Scientist: The target is a quercetin dioxygenase-like cupin family protein from Mycobacteriales: MRKRHQVLLALSAAIGLSLTPLTASATPSTGVHGEILGQVAFGGKDYVLRQITIDPGGSTGWHFHDGTLYAAVVAGTLSHYRSDCTVDGIYQTGNTLIEPSGSGNIHIGNNSQTTPMVLMVVYVNPTGSPLSEDAAPPNCQLPG

The starting binder is a nanobody, numbered sequentially along its chain: EVQLVESGGGLVQAGGSLRLSCVASGIGARLDLAAWYRQPPGNERDWVATIIDEVTLYADSVKGRFTVSRDNAKNTLYLQMNSLEPEDTATYYCWDLLRNIWGQGTLVTVSS

Predicted structure:
Amino acid sequence: MRKRHQVLLALSAAIGLSLTPLTASATPSTGVHGEILGQVAFGGKDYVLRQITIDPGGSTGWHFHDGTLYAAVVAGTLSHYRSDCTVDGIYQTGNTLIEPSGSGNIHIGNNSQTTPMVLMVVYVNPTGSPLSEDAAPPNCQLPG
Amino acid sequence: EVQLVESGGGLVQAGGSLRLSCVASGIGARLDLAAWYRQPPGNERDWVATIIDEVTLYADSVKGRFTVSRDNAKNTLYLQMNSLEPEDTATYYCWDLLRNIWGQGTLVTVSS
């Protein structure tokens, strides 16, 4: 009886799955300012040197990169978290970090201090890639 | 204990040339991702050039006049500075980005 009603109920469940909002919401940066100091394309890669300043209370938002990112903290402190909301590191002036590529490596960097923080960043991306790609916040809460 | 030591600075007249060296020493010392910066008197430290493997990048103010190179066998980074101008007067620093380690600096003074 009513195989068609069972199909309609299944389609309603499929429609319900299409309403998952996590893929539709990006996390924008706040208080982040960047300056590209230099860039060159070589060997299928874009090499970009960028200085990033994060204002007090500022955040990169949740994001990932299409290539490897190398960073040094040259002023202030960066609170850096993984996609499971665990601490990757609290990086102070004099520290370095490497951000691996890919959408499996979503992360966020925050400045919880009262002074600006500064990163010097080298991007090694596939040619034509954006410097970063915004991502939806993960289903977890940051510490603190 | 990785250390960077710059040398080769000095007084030179405008139009002249100098070659700076940065020697990296200690266990694990490498210059795979390294840079030259300079600090003019009374000013902030400015980027000059970066080397990443075989790729080099230069600030617009030094393109065509300065050349960075590396001798991996000696763990040494070089900055060849040609056609020097008074505006090039600064303390020049070597930087290992991967370890975030700076050298002590070497002073370059370009007289007019």

Colleague: All structures and binding effects here are computed rather than measured.

Scientist: In the binder's CDR3, N100 lies against target A72 and G94 and hydrogen-bonds to the V73 backbone. Does N100D improve complementarity?

Colleague: No, predicted binding worsens sharply. Aspartate touches G94 and bonds to its backbone, but loses A72 and V73. It probably suffers from having no side-chain hydrogen-bond donor.

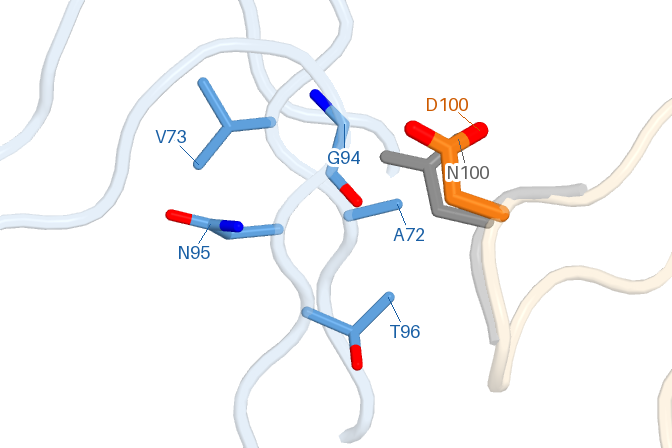
Binder N100D near target A72, V73 and G94, with the old side chain gray, the new one orange and target residues blue. Here and below, any dashes link polar atoms that lie close in one sampled model; the text counts only contacts that most of the models share.

Scientist: In CDR2, E54 only grazes target F42. Would you estimate that E54L improves, impairs or maintains binding?

Colleague: It likely impairs it greatly. Leucine finds no stable partner, although binder V55 gains target V40. These contacts don't explain the loss.

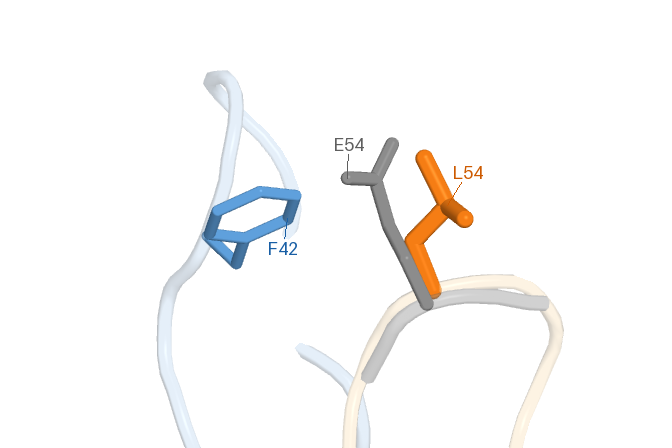
Binder E54L beside target F42.

Scientist: CDR2's L57 rests on target G38, Q39 and V40. Does L57M weaken binding?

Colleague: No, predicted binding looks about the same, so the parent stays. Methionine trades target G38 for Y47 and L49, and binder V55 picks up target V40. The added reach may be offset by the cost of ordering a flexible side chain.

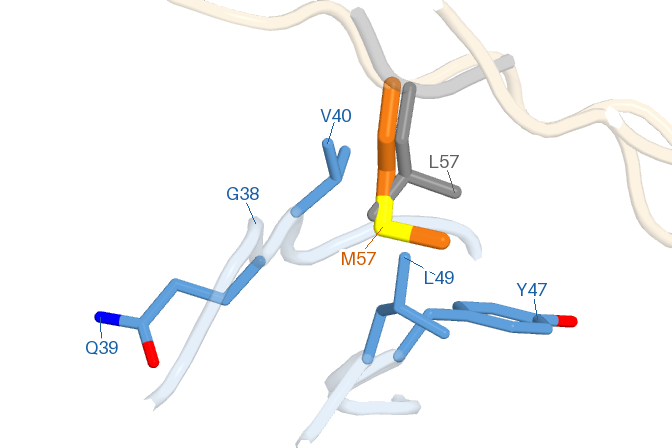
Binder L57M with target G38, Q39, V40, Y47 and L49.

Scientist: CDR1's L33 touches target Y70 and V122, and CDR3's L97 also meets Y70. Could L33Y+L97F weaken the interaction?

Colleague: Yes, it is predicted to weaken greatly. F97 spreads over target Y70, A71, A72, M120 and V122, but binder Y33 loses V122 and hardly reaches Y70. That loss may outweigh the gain, though either mutation could be responsible.

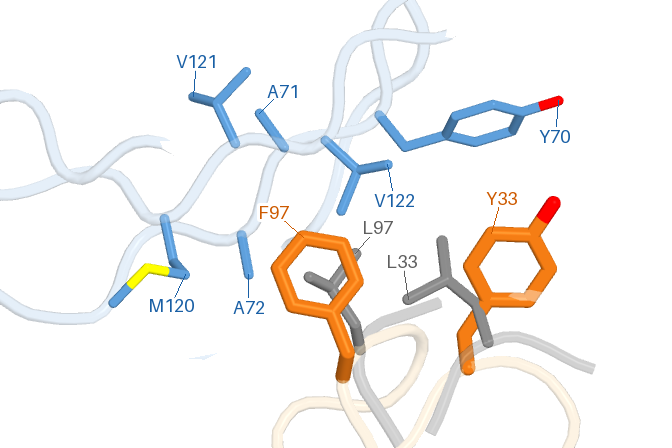
Binder L33Y+L97F near target Y70, A72, M120 and V122.

Scientist: So if I introduce L33F+L97Y at those same leucines on target Y70, does binding go down?

Colleague: Yes, predicted binding drops. Both rings keep the leucines' partners, while binder L57 loses target G38. The added bulk may shift the binder.

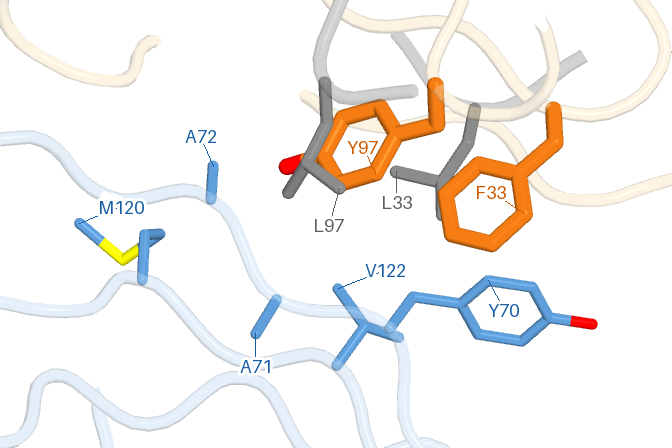
Binder L33F+L97Y near target Y70, A72, M120 and V122.

Scientist: What does L97I, reshaping the leucine that meets target Y70, do to affinity?

Colleague: It lowers predicted affinity substantially. Isoleucine leaves Y70 and merely brushes target A72 and T96. Branching next to the backbone probably fits poorly here.

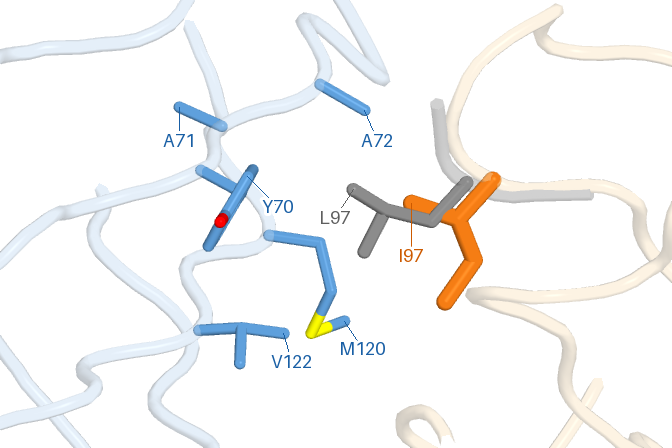
Binder L97I with target Y70, A71, A72, M120 and V122.

Scientist: CDR2's I52 sits against target Y47 and V122. CDR3's L98 touches target Y70 and bonds through its backbone to T96. Does I52L+L98W improve complementarity?

Colleague: No, modelled binding is much worse, and the binder cannot be placed reliably. Tryptophan may be too large, but its effect isn't isolated.

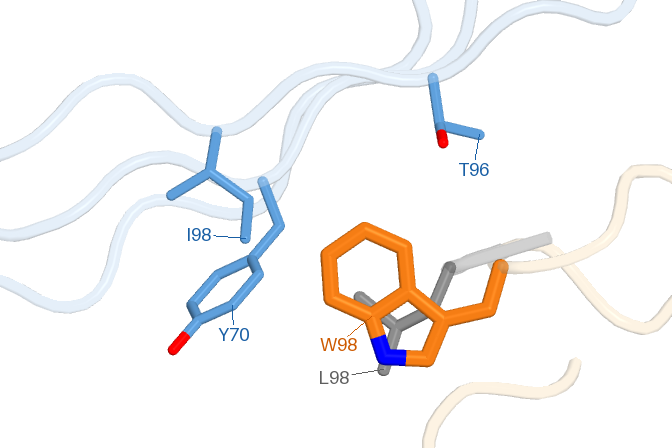
Binder L98W near target Y70, T96 and I98.

Scientist: Take L97Y alone, again replacing the leucine against target Y70. Should it improve, impair or maintain binding?

Colleague: It likely impairs it. Yet tyrosine contacts target Y70, A71, A72, M120 and V122, with modelled hydrogen bonds to the backbone along both stretches. Burying a large, polar side chain may cost more than these contacts return.

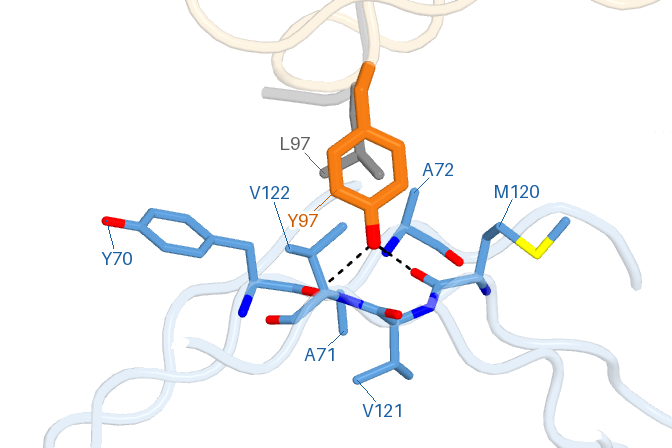
Binder L97Y among target Y70, A71, A72, M120, V121 and V122.

Scientist: Binder L98 engages target Y70 and T96, while binder N100 engages A72, V73 and G94. Does L98Y+N100H weaken binding?

Colleague: Yes, severely in the prediction. No dependable bound arrangement emerges, so crowding by the two rings is only a guess.

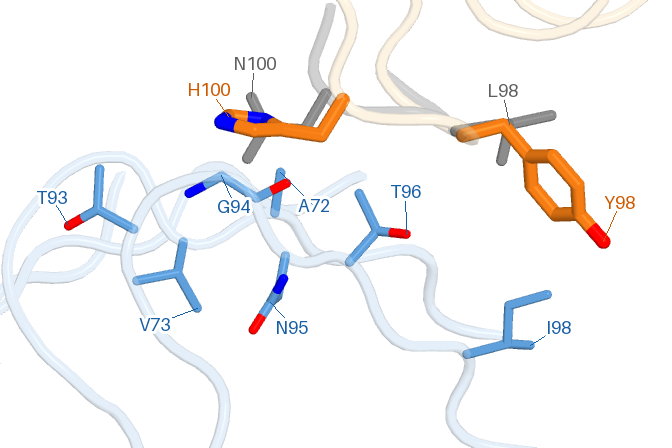
Binder L98Y+N100H near target A72, V73, G94, N95 and T96.

Scientist: Binder I52 contacts target Y47 and V122, and binder L98 contacts Y70 and T96. Could I52L+L98I weaken the interaction?

Colleague: Yes, it likely does. Binder I98 preserves its position's contacts, but L52 keeps only target Y47. Losing V122 is a plausible cause, though the mutations come together.

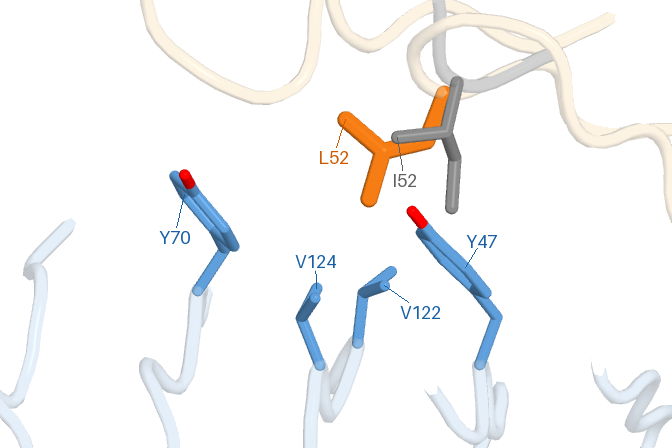
Binder I52L with target Y47, Y70, V122 and V124.

Scientist: So if I introduce N100Q, where asparagine touches target A72 and G94 and bonds to the V73 backbone, does binding go down?

Colleague: No, predicted binding goes up, and this design becomes the parent. Glutamine keeps those contacts and adds a hydrogen bond to the target's N95 backbone, although binder L97 loses target Y70. The longer neutral amide seems to bridge two strands while retaining the donor that aspartate lacks.

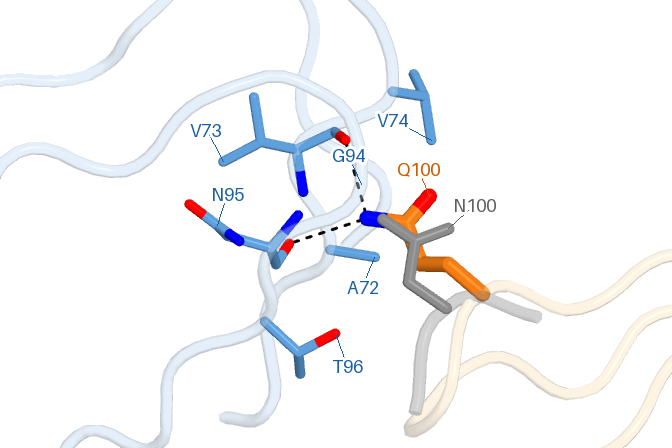
Binder N100Q with target A72, V73, G94 and N95.

Scientist: CDR2's V55 nestles against target F42 and Y47. What does V55T do to affinity?

Colleague: Predicted affinity falls far below the new parent's, and the binder's placement is uncertain. Threonine has nearly valine's shape, so its hydroxyl is probably unwelcome against these aromatic rings.

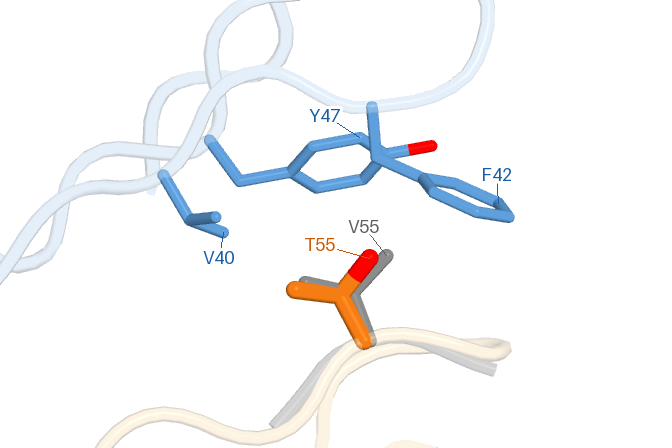
Binder V55T laid onto the parent's pose, near target V40, F42 and Y47.

Scientist: CDR2's D53 has no lasting target contact, while L57 lies on target G38, Q39 and V40. Does D53E+L57V improve complementarity?

Colleague: Yes, predicted binding improves, and both mutations join N100Q in the parent. E53 forms a salt bridge with target K45, and both leans on Y47 and hydrogen-bonds to it. Binder V57 keeps target G38 and Q39 but gives up V40. Glutamate's extra reach could explain the gain, but neither mutation appears alone.

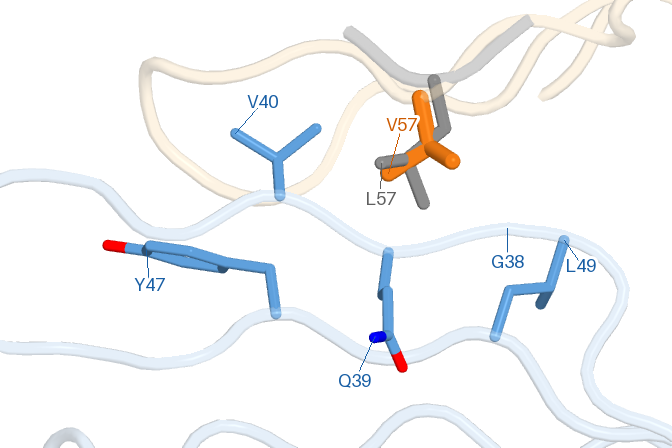
Binder L57V with target G38, Q39, V40, Y47 and L49.

Scientist: Binder E53 now holds target K45 and Y47, and CDR3's W95 covers target A72, V74 and M120. What is your estimate for E53W+W95M?

Colleague: It likely impairs binding badly, leaving no trustworthy pose. Removing both a salt bridge and a broad nonpolar ring could account for that, in unknown shares.

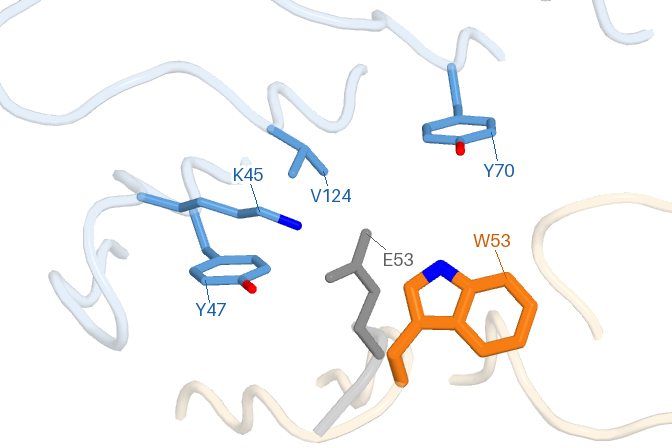
Binder E53W laid onto the parent's pose, near target K45, Y47, Y70 and V124.

Scientist: Binder L33 meets target Y70 and V122, and binder V55 meets F42 and Y47. Does L33F+V55I weaken binding?

Colleague: Yes, predicted binding is far weaker, so the parent stays. The complex is too uncertain to read contacts from, but enlarging both residues may overfill the interface.

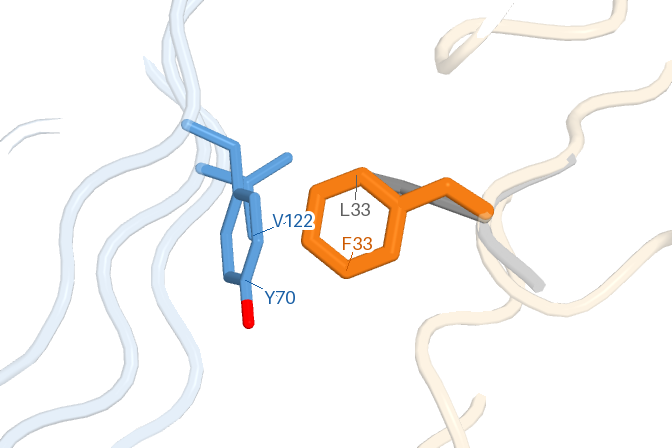
Binder L33F laid onto the parent's pose, beside target Y70 and V122.

Scientist: Which design is best overall?

Colleague: D53E+L57V+N100Q has a confidently modelled interface and is predicted to bind far better than the start: EVQLVESGGGLVQAGGSLRLSCVASGIGARLDLAAWYRQPPGNERDWVATIIEEVTVYADSVKGRFTVSRDNAKNTLYLQMNSLEPEDTATYYCWDLLRQIWGQGTLVTVSS

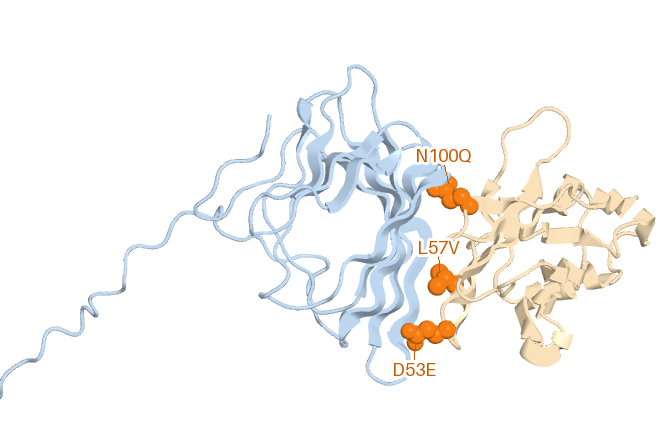
The final complex, with the target pale blue, the binder pale orange and the D53E+L57V+N100Q side chains as orange spheres.

Scientist: What does this target want from a binder?

Colleague: The predictions favor closely fitted nonpolar side chains across its strands. Binder L33 and L98 cover target Y70, binder I52 and V55 meet target Y47, and binder W95 and L97 meet target A72. Framework W47 rests on target L37 and L49, though it is never varied. Binder position 57 seems more tolerant, accepting leucine, methionine or, alongside E53, valine.

They also favor polar side chains long enough to reach partners: a neutral amide at binder position 100 for the target's V73 and N95 backbones, and probably glutamate at 53 for target K45 and Y47. Binder E54 fares better than leucine, for unclear reasons.

On the binder, they disfavor aspartate at 100, threonine at 55, isoleucine or tyrosine at 97, and the combinations that reshape 52 or put aromatic rings at 33, 53, 98 or 100. Extra contacts alone don't ensure better predicted binding, and shape and polarity appear to matter more.